A nanobody against a phage-related protein from Legionella

Our starting design is a nanobody that sits across a helix and neighbouring loop of its target, a phage-related protein from Legionella. Every structure and binding effect here is computed, and nothing has been measured.

The target sequence: MYLRKILTAVFYRKPNGIEPVRAWLKLLSKSDKKIIGEDIREVEYHWPIGMPKVKYLDKKLWEVRSDVTENKTARIFFTTDKNNMILLHGLFKKSRKTPPKDLEIAHERKDNALKSGGG

The starting nanobody: EVQLVESGGGLVQPGGSLRLSCVGSGRSLSDYSLGWYRQAPGQEPEFLARIFRSGSTFYADSVKGRFTISRDLAKSTVYLQMDYLKPEDTAVYYCNAFDASTGSTAWGQGTQVTVSS

Predicted complex (target, then binder):
């Protein structure tokens, strides 16, 4: 019996070539990046997953939550397209609710990714 | 390299309960997300439940409310409590350890659960 990836994580790329989640991850400690990467791999292999690890937000938008070092919670917004888990936007939790601006950014990038990705 | 051994399977009447155990050795189970699957003859394996390294749990809709995954890391054991068993639950039950840092997996040998009058 083998487990296979159900999704493959990819970075959303802006028209200017910048990949915001990749850039955000580069700012983090090795330990925090490792924890986040492991949580992304859990989603890749065990999708679909729900609360508390992955929260459905709205309209093909989800977030994966990682409890990293220093009692912080990282949130990475993603959408799915075929077998891709497209990583859209990352932030650290400041409150129980996602800030409206971050949610707007995530939805905008999702819409852009799904228009251009199609298939 | 974690080694997993399931136990607690057996014959039970419909409506009954069983508790499966899976003992790990070789590496700490704290390094893994742990899951339960089952396979009936001639069928594809079916995911049942997973407990992540954080302690958070996730269940397949088919068993939600009837099955409970838990773990005792000090005893190097993961459990599946199965309540309100039905003939459709008859299968070989396997525990699984997934190492998210490498993508590698380990499986137990399985334990037979038979639900019949």
């Amino acid at each position: 019996m083998y487990l296979r990836k159900i999704l493959t994580a990819v970075f959303y790329r802006k028209p200017n070539g910048i990949e915001p989640v990749r850039a955000w991850l580069k700012l983090l400690s090795k330990s925090d990046k490792k924890i986040i990467g492991e949580d992304i791999r859990e989603v890749e292999y065990h999708w679909p997953i729900g609360m508390p690890k992955v929260k459905y937000l709205d309209k093909k938008l989800w977030e994966v939550r990682s409890d990293v070092t220093e009692n912080k919670t990282a949130r990475i917004f993603f959408t799915t397209d075929k077998n891709n888990m497209i990583l859209l936007h990352g932030l650290f939790k400041k409150s129980r609710k996602t800030p409206p601006k971050d949610l707007e950014i995530a939805h905008e990038r999702k819409d852009n990714a799904l228009k251009s990705g199609g298939g | 390299e974690v080694q997993l051994v399931e136990s607690g399977g057996g014959l039970v009447q419909p409506g009954g309960s069983l508790r499966l155990s899976c003992v790990g050795s070789g590496r700490s189970l704290s390094d893994y997300s742990l899951g339960w699957y089952r396979q009936a003859p001639g069928q594809e394996p079916e995911f049942l439940a997973r407990i992540f390294r954080s302690g958070s749990t996730f269940y397949a809709d088919s068993v939600k409310g009837r099955f409970t995954i838990s773990r005792d890391l000090a005893k190097s054991t993961v459990y599946l409590q199965m309540d309100y068993l039905k003939p459709e639950d008859t299968a070989v039950y396997y525990c699984n350890a997934f190492d998210a840092s490498t993508g590698s997996t380990a499986w137990g040998q399985g334990t037979q659960v038979t639900v019949s009058s």

Numbering runs sequentially along each chain, without an antibody scheme. The nanobody's third binding loop, CDR3, lays F98, A100 and S101 against the target helix, which carries E38, R41, E42, Y45 and H46. S33 of CDR1 and R50, F52 and R53 of CDR2 meet the same helix. CDR2 also covers the target loop around I49 and P52, while the framework touches target M1 and L3. Each variant is compared with the parent sequence, the best nanobody so far.

We begin with S56→A + F98→I. In the parent sequence, S56 rests on target P52, and F98 lies against target R41, E42, Y45 and H46. The variant ranks far worse. It has no reliable placement on the target, so we cannot read new contacts. Losing the central aromatic ring is a plausible cause, though this pair cannot isolate it.

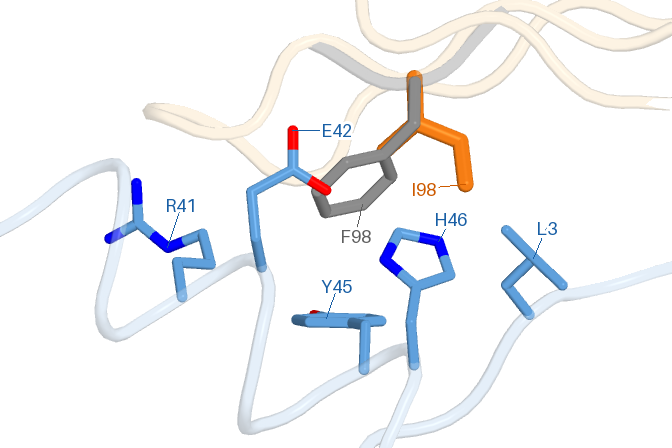
F98→I overlaid on the parent's pose, with the old side chain gray, the new one orange, and target L3, R41, E42, Y45 and H46 blue. Here and below, any dashes link polar atoms that lie close in one sampled model; the text goes by what most predictions agree on, which may be fewer bonds.

Next comes S33→F + G103→L. S33 hydrogen-bonds to target E42, while G103 in CDR3 only grazes target R41 and Y45. Predicted affinity falls sharply, and the binding geometry becomes uncertain. Both mutations replace a small residue with a bulky hydrophobic one, so crowding or the lost hydroxyl could be responsible.

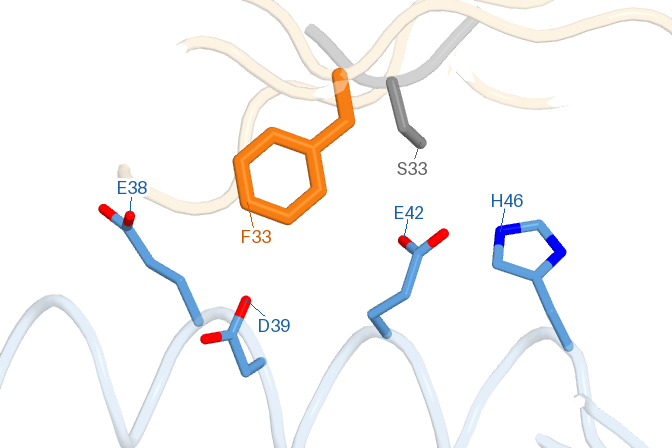
S33→F beside target E38, D39, E42 and H46.

Now consider S101→W. The serine touches target E38, and its backbone hydrogen-bonds to target R41. This mutation is expected to reduce affinity. Tryptophan lies against target K34 and E38, but the backbone bond is gone. A large ring may be a poor match for this charged stretch of helix.

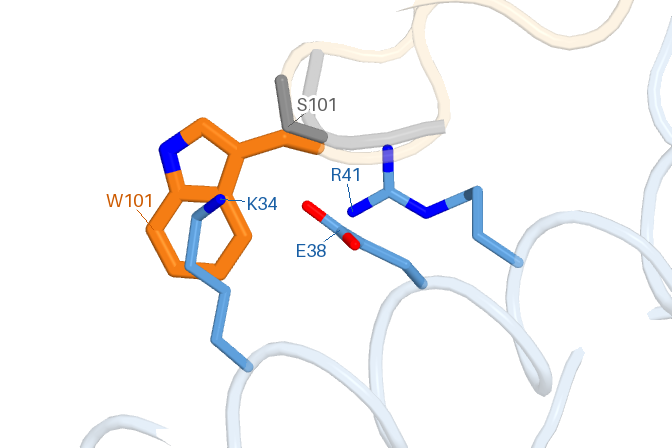
S101→W with target K34, E38 and R41.

S33→I + S54→D + F98→R changes all three loops. S33 bonds to target E42, S54 has no lasting contact, and F98 covers the target helix. The modelled interface deteriorates badly, leaving no trustworthy pose. Arginine might seem a good partner for target E42, but any such attraction apparently fails to offset the other changes.

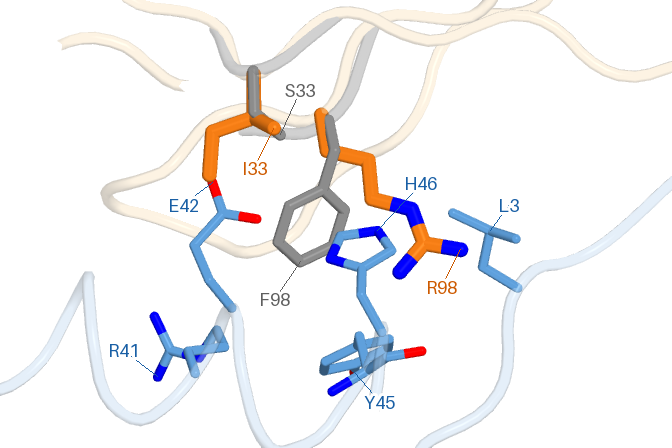
F98→R + S33→I superimposed on the parent's pose, near target R41, E42, Y45 and H46.

Take S56→V + S101→N + G103→S. S56 touches target P52, S101 meets target E38 and R41, and G103 skims target R41 and Y45. Predicted affinity rises, and this becomes the parent sequence. V56 stays on target P52, N101 hydrogen-bonds to target E38, and S103 bonds to target R41 while resting on Y45. The nanobody's A100 also gains packing against that arginine. Modest polar side chains seem to suit the charged helix, although no single mutation can take the credit.

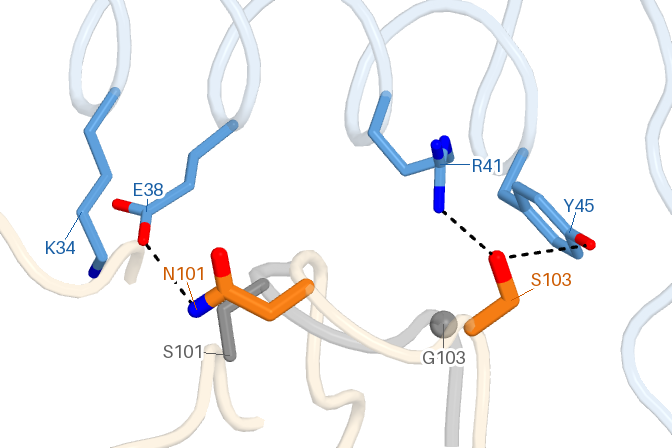
S101→N + G103→S alongside target K34, E38, R41 and Y45.

From there we try R50→I + N101→V. R50 leans on target H46, and N101 hydrogen-bonds to target E38. The pair is expected to reduce affinity greatly, and no dependable complex emerges. Neither new side chain can form hydrogen bonds, which may matter against such a polar surface.

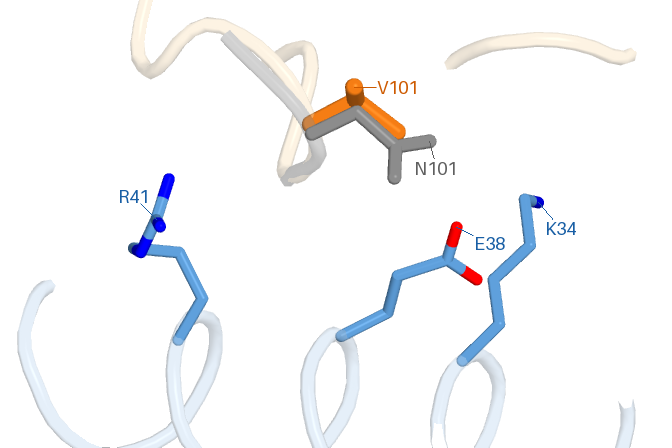
N101→V near target K34, E38 and R41.

What about R50→L alone, replacing the arginine that rests on target H46? It ranks worse. Leucine still touches the histidine, which suggests that contact alone is insufficient. Arginine can also hydrogen-bond there, as it does in the starting design, and its charge may suit the nearby target E42.

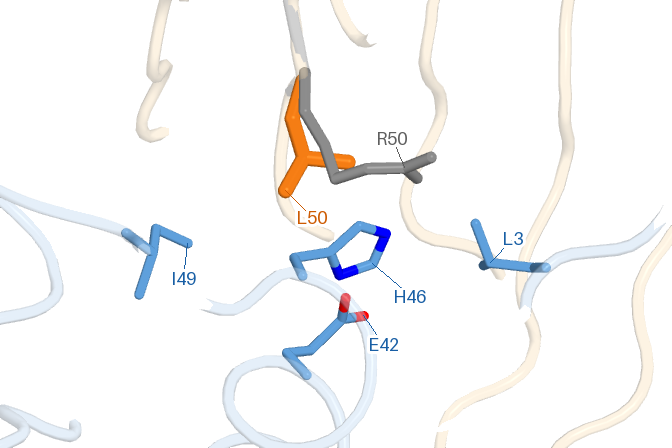
R50→L with target L3, E42, H46 and I49.

R50→S + R53→N replaces two CDR2 arginines. R50 meets target H46, while R53 forms a salt bridge with target E38, close to the like charge of target K34. Predicted affinity falls steeply, with no clear docking arrangement. Removing positive charge opposite the helix's glutamates is a likely contributor.

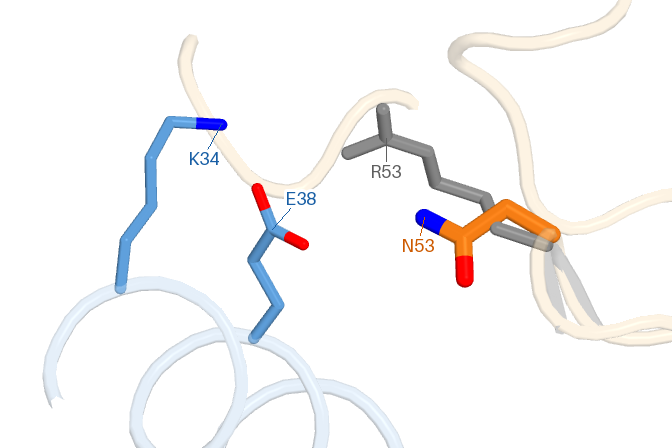
R53→N placed on the parent's pose, beside target K34 and E38.

T57→S removes a methyl group from a CDR2 residue that only brushes target M51 and P52. The variant ranks better, so S57 is carried forward. Serine makes the same marginal contacts, leaving the gain unexplained.

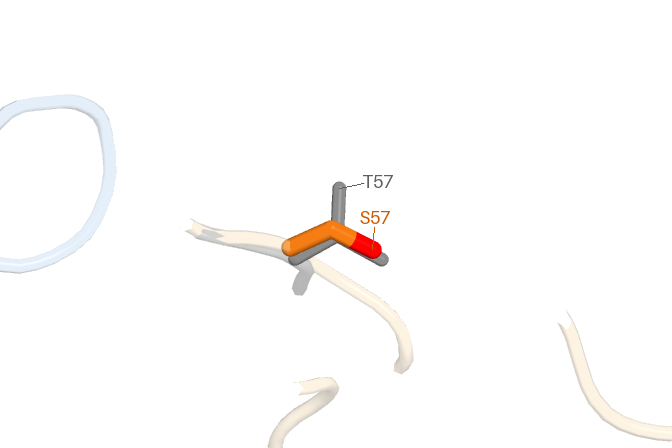
T57→S, with no target residue near enough to draw.

We turn to T105→E, where the CDR3 threonine rests on target L3. The modelled interface deteriorates. Glutamate touches both Y2 and L3 of the target and hydrogen-bonds to the latter's backbone, so the contacts alone do not explain the loss. Perhaps partly burying a charge beside leucine costs more than the bond repays.

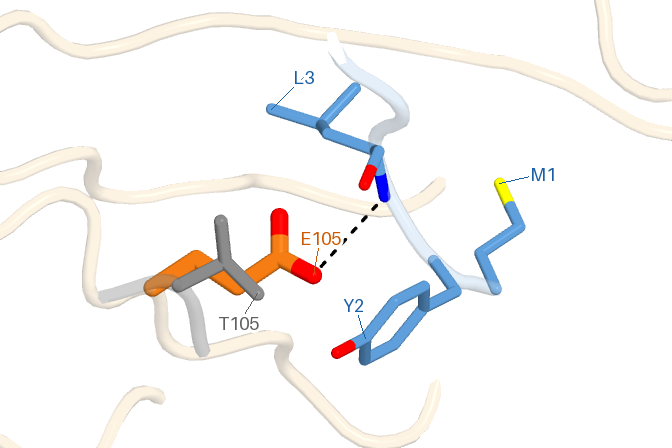
T105→E beside target M1, Y2 and L3.

In R50→S + F98→I + N101→K, all the replaced residues face the target helix: R50 bonds to its H46, N101 bonds to its E38, and F98 covers its R41, E42, Y45 and H46. This combination ranks far worse and cannot be placed with confidence. Losing the ring and altering both bonding partners could each contribute.

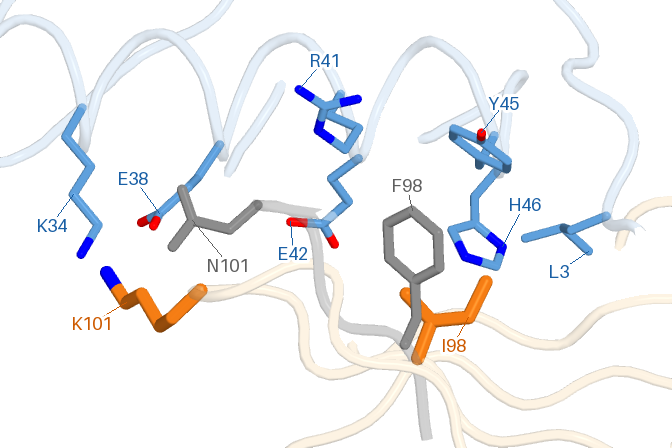
F98→I + N101→K with target residues including E38, R41, E42, Y45 and H46.

V56→W enlarges the side chain sitting on target P52. Predicted affinity falls. Yet tryptophan spreads along the target loop from I49 to K53 and hydrogen-bonds to the backbone of target M51. These contacts offer no explanation, although fitting the ring might strain the loops. Touching more of the target does not guarantee a better prediction.

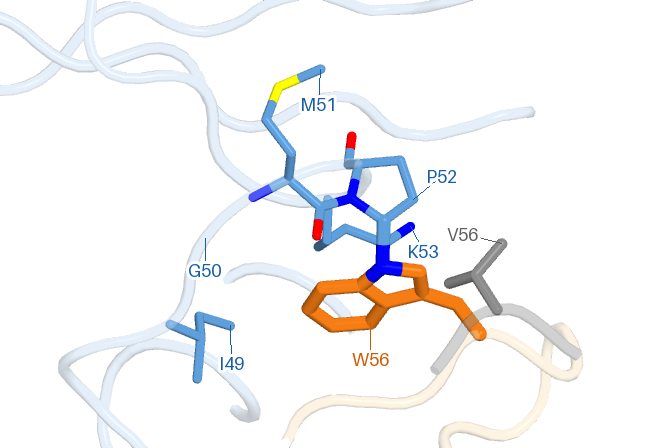
V56→W against target I49, G50, M51, P52 and K53.

Now we have R53→N + F98→L + T105→S. R53 pairs with target E38, F98 lies on the target helix, and T105 touches target L3. The modelled interface deteriorates severely, and the pose is unresolved. The missing salt bridge and aromatic ring are both reasonable suspects.

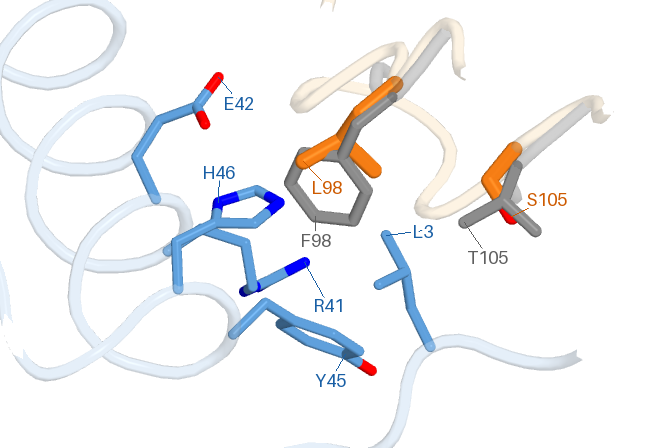
F98→L + T105→S overlaid on the parent's pose, with target L3, R41, E42, Y45 and H46.

Consider F58→I + S103→T. F58 in CDR2 covers target P48, I49 and G50, while S103 hydrogen-bonds to target R41 and touches target Y45. The pair is expected to enhance affinity, and both mutations join the parent sequence. I58 touches only target I49, and T103 rests against target R41 and Y45 without the hydrogen bond. The nanobody's Y37 and F52 also lose contact with target L3 and I49, respectively. These losses do not explain a gain, though the compact, branched side chains may fit more comfortably.

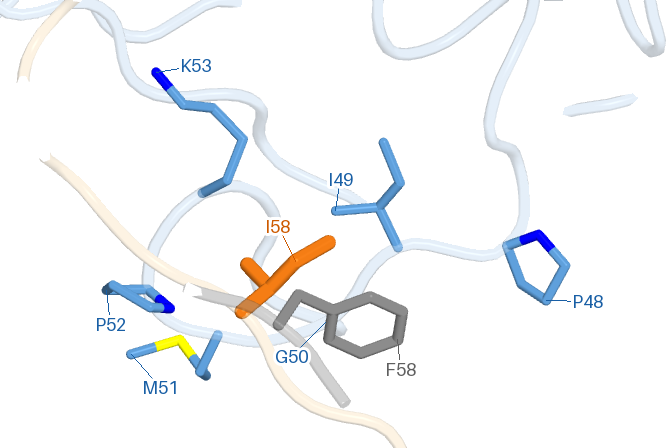
F58→I beside the target loop from P48 to K53.

Here is F98→I by itself. The phenylalanine now touches target L3 as well as R41, E42, Y45 and H46. Predicted affinity falls a long way, and no convincing pose remains. This time the mutation is isolated. Isoleucine is also hydrophobic, so the site probably depends on the ring's size and flat shape.

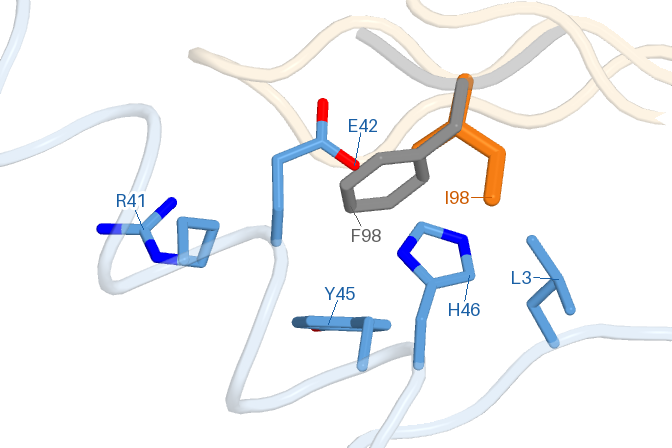
F98→I superimposed on the parent's pose, among target L3, R41, E42, Y45 and H46.

We move to R53→Y + S57→R + A100→K. R53 forms its salt bridge with target E38, and S57 grazes target M51 and P52. A100 nestles against target E38, R41 and E42, with a backbone hydrogen bond to that arginine. The variant ranks far worse, and its position is uncertain. Lysine may be too long for alanine's space, and tyrosine cannot keep the salt bridge, but we cannot separate the three mutations.

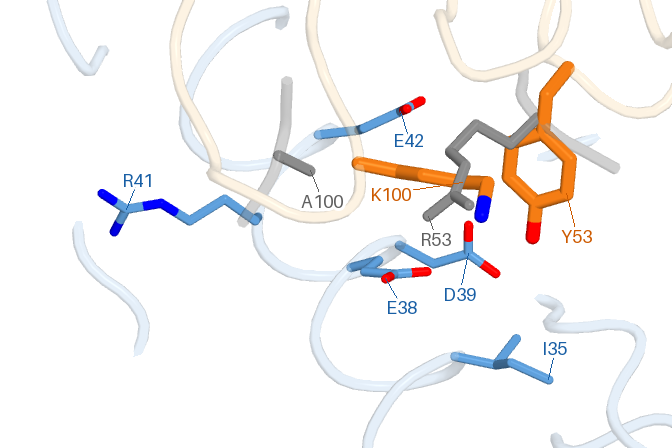
A100→K + R53→Y near target I35, E38, D39, R41 and E42.

The best design overall carries S56→V + T57→S + F58→I + S101→N + G103→T. It ranks far better than the start, and its interface is predicted with confidence.

Its sequence: EVQLVESGGGLVQPGGSLRLSCVGSGRSLSDYSLGWYRQAPGQEPEFLARIFRSGVSIYADSVKGRFTISRDLAKSTVYLQMDYLKPEDTAVYYCNAFDANTTSTAWGQGTQVTVSS

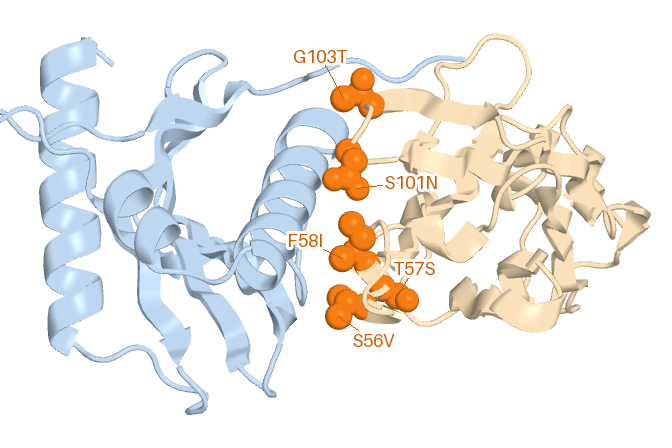
The final complex, with the target pale blue, the nanobody pale orange and side chains that differ from the start as orange spheres.

So what does this target want from a binder? The predictions favor phenylalanine at nanobody position 98, lying across the target helix and reaching target L3. Around it they favor polar partners for the helix: S33 for target E42, R50 for target H46, and R53 and N101 for target E38, with a small A100 tucked close. Single mutations support F98 and R50, whereas the evidence for the others comes from combinations.

At the edges, the predictions favor compact side chains: V56, S57 and I58 by the target loop, T103 on target R41 and Y45, and T105 on target L3. Framework residues P45, Y94 and W107 hold target M1, though no variant tests them. The changes to avoid, as modelled, are replacing the ring at 98, stripping the CDR2 arginines, placing glutamate at 105 and putting tryptophan at 56 or 101, even where the new side chain touches more of the target.